Student: How does a small helical binder grip a surface where greasy side chains sit among charged ones, mostly on loops? My target is a histidine triad (HIT) family protein.

Target sequence: MFARADCVFCAIEAGDAPAKIVARWLDAIAFTPLNPVTPGHTLVIPRVHVPDAVTDPAVTAATMHRAAGFAHEAFDHCNLITSVGEPATQTVFHLHIHVVPRTAGDGLLLPWTPQHAARYLTQD

Starting design, a 65-residue minibinder: SFREVFGQLKRLYDRLVAEGRSEDEIRRALVREMLEYLARQGEDIPEEEVDAFIRNTILNVLRRR

Folding the sequences together gives this model.
């Protein structure tokens, strides 16, 4: 099944739901998320429906290739993030890669930011 | 729309599997169908990129059914 009727990202790919499309490729599209966390925050998704980054590694590799190329052209610094499963905060089960542009002092935390600080303070 | 061509690829795949065609014959047929669709859309995508898309994405999805 290339698409699922109950998937909002499939609907965006098909043009059946609104989104600001910022790039299109043979195998993927890029669009702005509803609640961007930094200026230029972008989602890159495969056109075909796969639920996450670990179910079909070949699709993930192709999607990451597009995300990386997009980020290389668009931003000096960014995070490329994908989450697998509800405990990792995935809520839409169509593979998506967050391209999150970063600037010094922007205040966005990563899983290791407080851990690095806590590790440094406790390892005297 | 890729919805239309995805439907065409699915029907072609199902037919060629039912006819007992080889994996390589099926792949080449899907590549040709996709290239013809892209040409009608005015897209000049290299054949090797279309072949990789068929091999790595489309066939994976179709085989999982």
């Amino acid at each position: 099944m290339f698409a699922r009727a109950d998937c909002v990202f499939c609907a965006i790919e098909a043009g059946d739901a609104p989104a600001k499309i910022v790039a299109r490729w043979l195998d993927a599209i890029a669009f702005t998320p509803l609640n961007p966390v930094t200026p230029g925050h972008t989602l890159v998704i495969p056109r075909v429906h796969v639920p996450d980054a670990v179910t079909d590694p070949a699709v993930t590799a192709a999607t990451m290739h597009r995300a990386a190329g997009f980020a290389h052209e668009a931003f000096d610094h960014c995070n490329l993030i994908t989450s697998v499963g509800e405990p990792a905060t995935q809520t839409v089960f169509h593979l998506h890669i967050h391209v999150v542009p970063r600037t010094a002092g922007d205040g966005l935390l990563l899983p290791w930011t407080p851990q690095h600080a806590a590790r440094y303070l406790t390892q005297d | 729309s890729f919805r239309e061509v995805f439907g065409q690829l699915k029907r072609l795949y199902d037919r060629l599997v039912a006819e007992g065609r080889s994996e390589d014959e099926i792949r080449r047929a899907l590549v040709r169908e996709m290239l013809e669709y892209l040409a009608r859309q005015g897209e000049d995508i290299p054949e090797e990129e279309v072949d990789a898309f068929i091999r790595n994405t489309i066939l994976n999805v179709l085989r999982r059914r």

Tutor: It has to cover the nonpolar groups without stranding charges away from water or a partner. The structures and binding outcomes we discuss are all computed, not measured. Each round makes replacements in the incumbent, the best binder so far, and is judged against it.

Student: Would you expect F6L+E49L to destabilise the complex?

Tutor: Yes, it is likely much less stable. Binder F6, in helix 1, lies against target F2, R47 and V48, while E49, in helix 3, forms a salt bridge with target R66. The variant has no reliable pose. It gives up both a ring and a charge, so I cannot divide the blame.

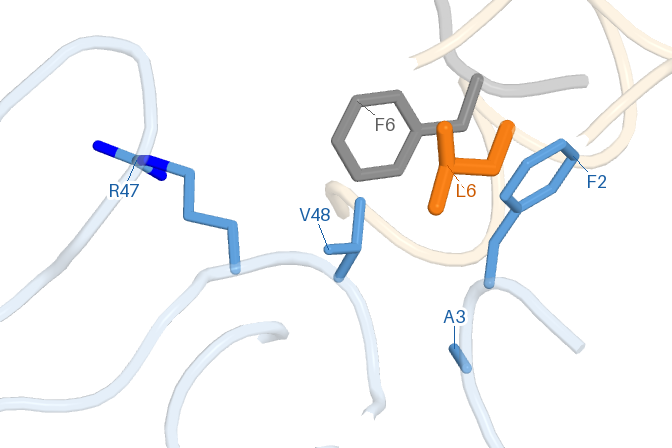
F6L beside target F2, R47 and V48, with the old side chain gray, the new one orange and target residues blue. The close-ups each come from a single predicted structure, whose polar contacts are dashed; a bond that most other predictions lack is treated as absent in the text.

Student: What does M34F do to binding?

Tutor: It sharply weakens predicted binding. Binder M34, in helix 2, only grazes target L26, and with phenylalanine the binder finds no convincing placement. A rigid ring may not fit where flexible methionine does.

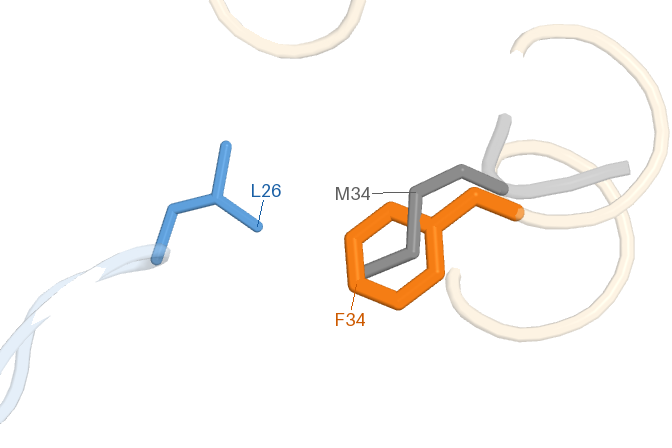
M34F beside target L26.

Student: What's the likely effect of F2R+F53M?

Tutor: Likely a large loss in binding. Binder F2, in helix 1, covers target L26 and R47, and F53, in helix 3, covers target L26 and D27. Without these rings the pose is uncertain. Arginine might be repelled by target R47, but neither replacement is isolated.

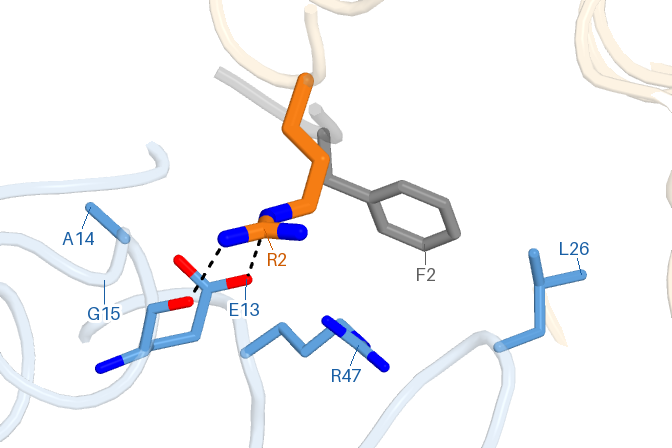
F2R near target E13, L26 and R47.

Student: What verdict would you give F6W?

Tutor: Neutral; predicted binding is about flat. Tryptophan meets the same target residues as phenylalanine: F2, R47 and V48. There seems to be room for a larger ring but no reward, so the incumbent keeps F6.

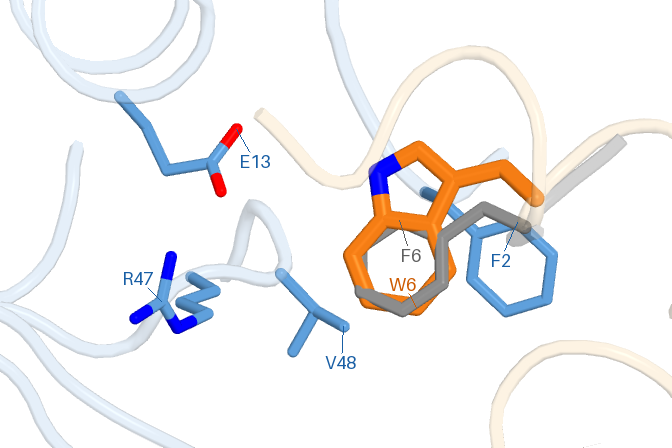
F6W among target F2, R47 and V48.

Student: Evaluate N60S: better binder, worse binder, or equivalent?

Tutor: Better binder, by prediction, and the new incumbent. Serine preserves asparagine's hydrogen bond from helix 3 to target D56. Elsewhere, binder K10 now rests on target M1, and binder R64 on target T55. Perhaps the shorter side chain lets the helix settle closer.

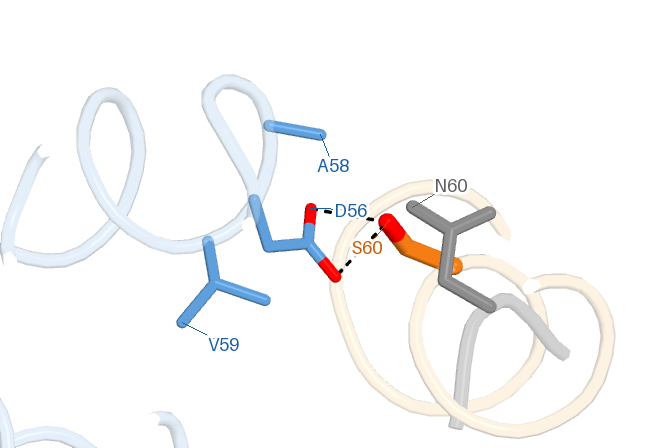
N60S near target D56, A58 and V59.

Student: Would you expect N56D+V61A to destabilise the complex?

Tutor: Yes, likely by a lot. In binder helix 3, position 56 only skims target A58 and V59 with either residue. Binder V61 contacts target F2 and V48, but alanine reaches only F2, and both contacts just gained disappear. Lost nonpolar cover could be responsible, as could the added charge.

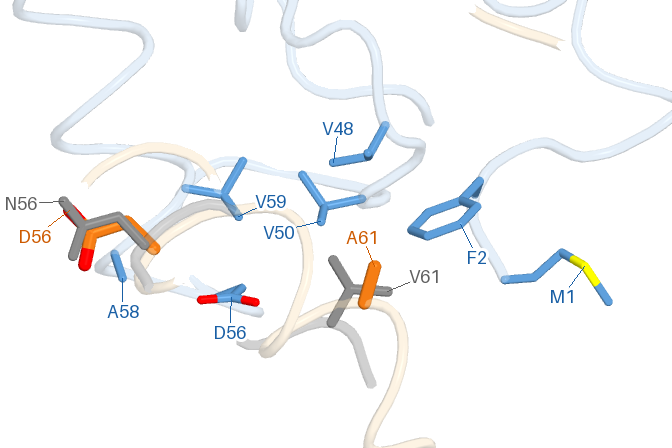
N56D+V61A near target F2, V48, A58 and V59.

Student: What does L38E do to binding?

Tutor: It greatly weakens modelled binding. Binder L38, in helix 2, presses on target L26, which glutamate hardly reaches. The binder also loses contacts from F6 to target R47, K10 to target M1, and I45 to target L26. A carboxylate is probably a poor neighbour for that leucine.

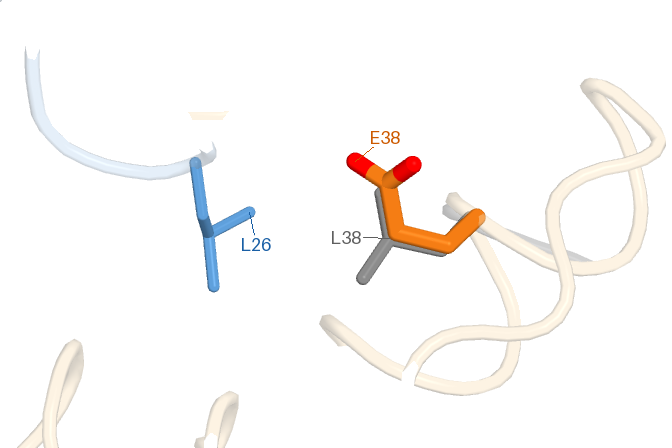
L38E beside target L26.

Student: What's the likely effect of F2N+N56I?

Tutor: Likely a loss. Binder N2 leaves target L26 and only brushes target E13 and R47. Binder I56 gains contact with target A58, while binder R64 slips off target T55. Whatever isoleucine contributes, it apparently cannot offset the losses.

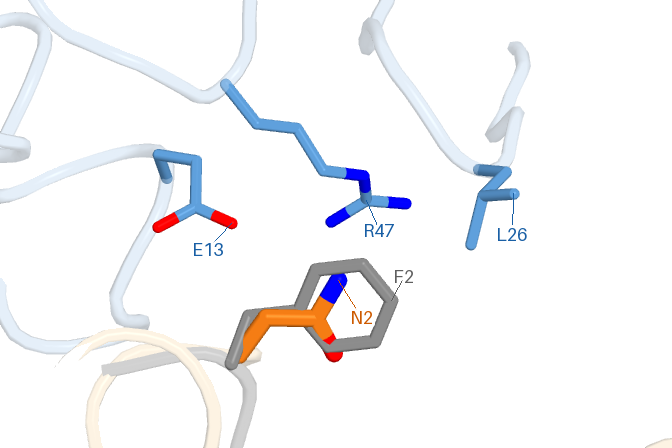
F2N near target E13, L26 and R47.

Student: What verdict would you give L38E+I45A?

Tutor: Unfavourable; predicted binding goes down. This time binder E38 stays against target L26, but shortening I45, in a binder loop, removes its contact there. Binder F2 also leaves that leucine, and K10 leaves target M1. The drop is smaller than for L38E alone, which the contacts do not fully explain.

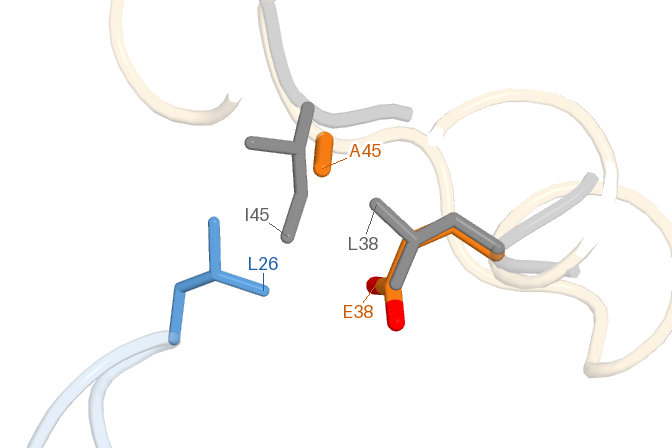
L38E+I45A around target L26.

Student: Evaluate F2W+V61I: better, worse, or equivalent?

Tutor: A much worse binder, by prediction. Binder W2 still meets target L26 and R47, and binder I61 still meets target F2 and V48. However, the salt bridge from binder R3 to target D16 goes, as does K10's contact with target M1. Extra bulk at either position may nudge the binder out of place.

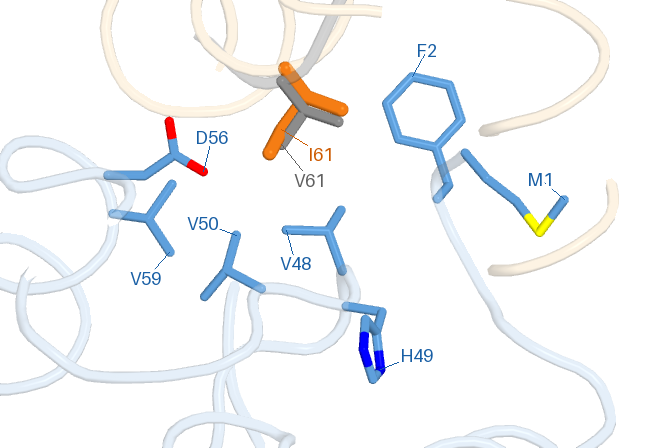
V61I near target F2, V48 and V59.

Student: Would you expect T57S to destabilise the complex?

Tutor: No, the complex is likely stabilised, and S57 joins S60 in the incumbent. Both threonine and serine sit against target V48 from helix 3, so the contacts offer no explanation. Shedding a methyl group may ease a tight fit.

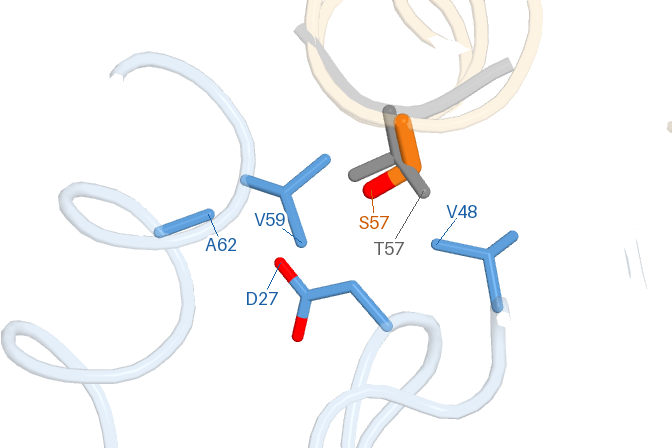
T57S near target D27, V48 and V59.

Student: What does F2M+K10E do to binding?

Tutor: It strengthens predicted binding, and both replacements carry forward. Binder M2 keeps phenylalanine's contacts with target L26 and R47, and adds packing and a backbone hydrogen bond with target E13. Further along helix 1, E10 only grazes target M1 and F2, whereas lysine rested on M1. Methionine's flexibility may help, but the credit belongs to the pair.

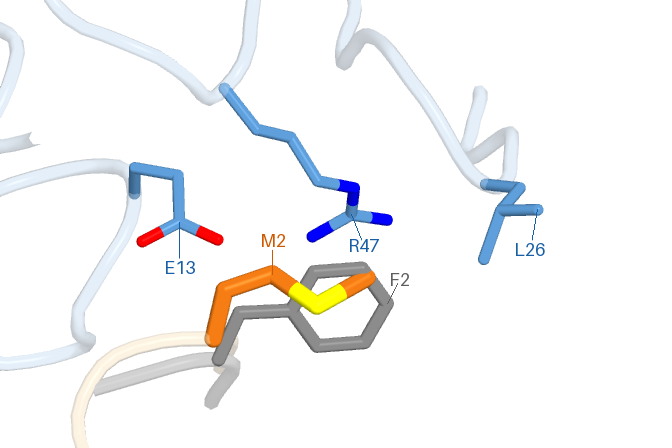
F2M among target E13, L26 and R47.

Student: What's the likely effect of E49M?

Tutor: Likely a large loss. Binder E49's salt bridge to target R66 gives way to a glancing touch on target L26. Methionine cannot balance arginine's charge, which suggests the ion pair matters.

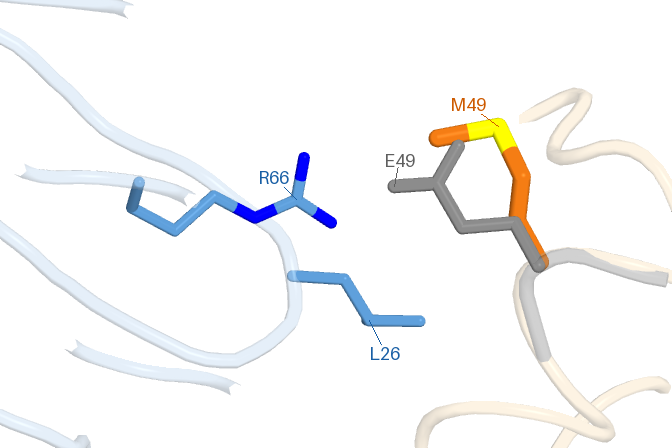
E49M near target L26 and R66.

Student: What verdict would you give M2Q?

Tutor: Unfavourable; computed binding falls. Glutamine keeps target R47 and hydrogen-bonds to the backbone of target L26, but loses methionine's packing on target L26 and E13, and the bond to E13. The two are similar in length, so nonpolar character seems more valuable here than a polar tip.

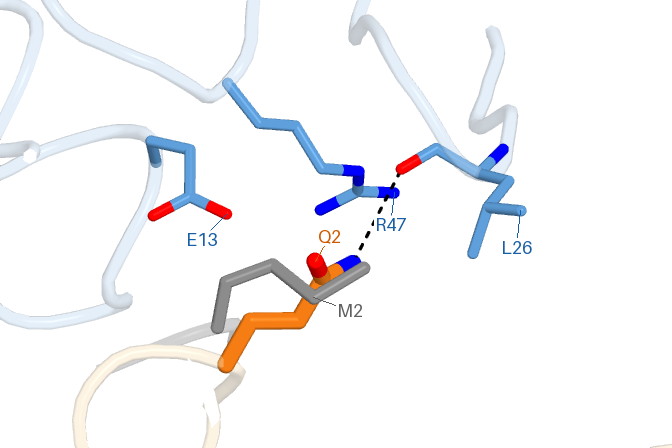
M2Q among target E13, L26 and R47.

Student: Evaluate M2I+F53E: better, worse, or equivalent?

Tutor: Predicted to be far worse, with no dependable pose. Branched isoleucine may not follow methionine's path among target E13, L26 and R47. Glutamate swaps the ring over target L26 and D27 for a charge that D27 could repel. Either might do the damage.

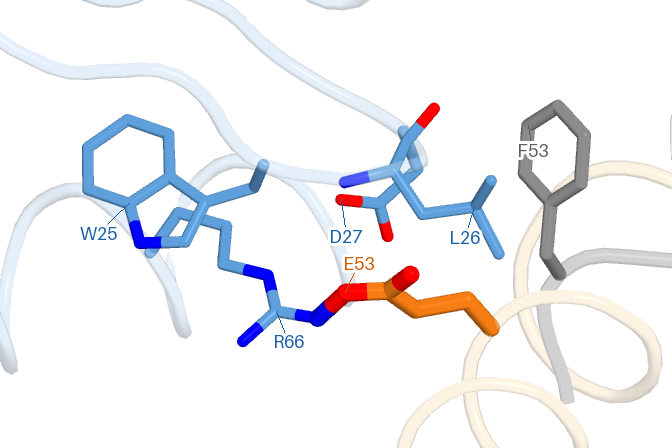
F53E near target L26, D27 and R66.

Student: Would you expect E49F to destabilise the complex?

Tutor: Yes, it is likely strongly destabilised. Like methionine, phenylalanine forfeits the salt bridge with target R66 and scarcely reaches target L26. Two different nonpolar side chains giving the same result point to a need for the acid.

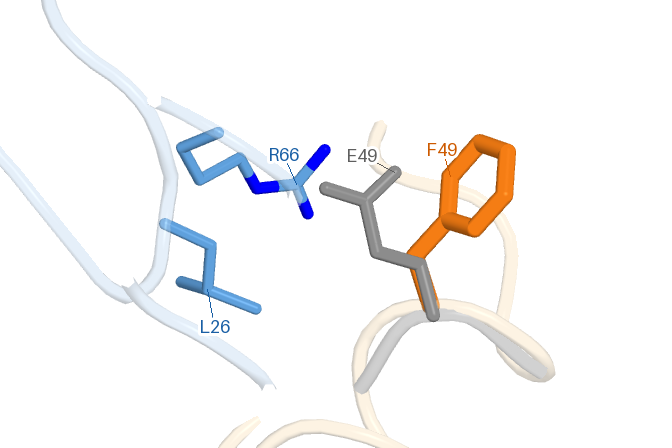
E49F near target L26 and R66.

Student: What does F53Y+I58T do to binding?

Tutor: It weakens predicted binding severely, leaving the pose unresolved. In the incumbent's helix 3, F53 lies on target L26 and D27, and I58 on target F2. Each replacement brings a hydroxyl into a largely nonpolar contact, which may be costly, though I cannot separate their effects.

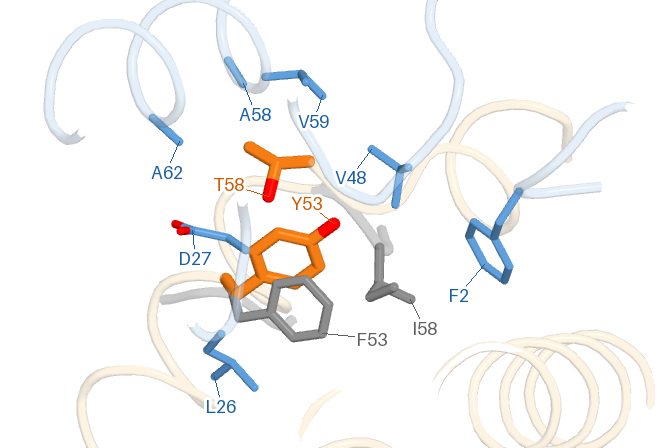
F53Y+I58T laid onto the incumbent's pose, near target F2, L26 and D27.

Student: What's the likely effect of R64F?

Tutor: Likely a loss. Binder R64, near the end of helix 3, forms a salt bridge with target D56 and a hydrogen bond to the backbone of target T55. Phenylalanine still lies against D56 but can make neither bond, so shape alone seems insufficient.

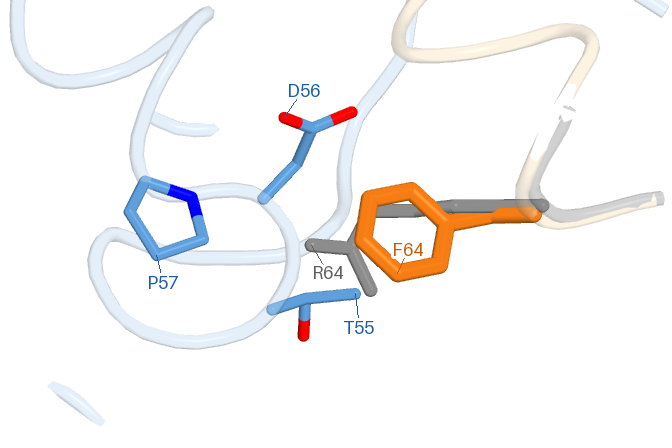
R64F near target T55, D56 and P57.

Student: Which design comes out best overall?

Tutor: The one carrying F2M+K10E+T57S+N60S. It is predicted to bind far better than the start, with a confidently modelled interface.

Final design: SMREVFGQLERLYDRLVAEGRSEDEIRRALVREMLEYLARQGEDIPEEEVDAFIRNSILSVLRRR

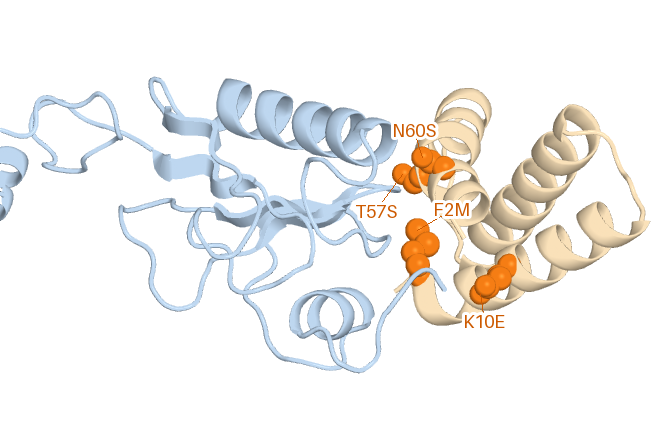
The whole final complex, with the target pale blue, the binder pale orange and side chains that differ from the start as orange spheres.

Student: So what does this target want from a binder?

Tutor: The predictions favour nonpolar cover for two patches. Target L26 is surrounded by binder M2, L38, I45 and F53. Target F2 and V48 are covered between them by binder F6, I58, V61 and L62, with S57 alongside. Position 2 does better with methionine than glutamine, position 6 accepts phenylalanine or tryptophan, and small serines are preferred at 57 and 60, the latter bonding to target D56.

Around these patches, the predictions favour matched charges: binder E49 with target R66, and binder R64 with target D56. Binder R3 also pairs with target D16, though it is never replaced.

They argue against nonpolar side chains at 49, phenylalanine at 34 or 64, and glutamate at 38. Keeping F53, I58 and V61 also looks prudent, but that evidence comes only from paired replacements.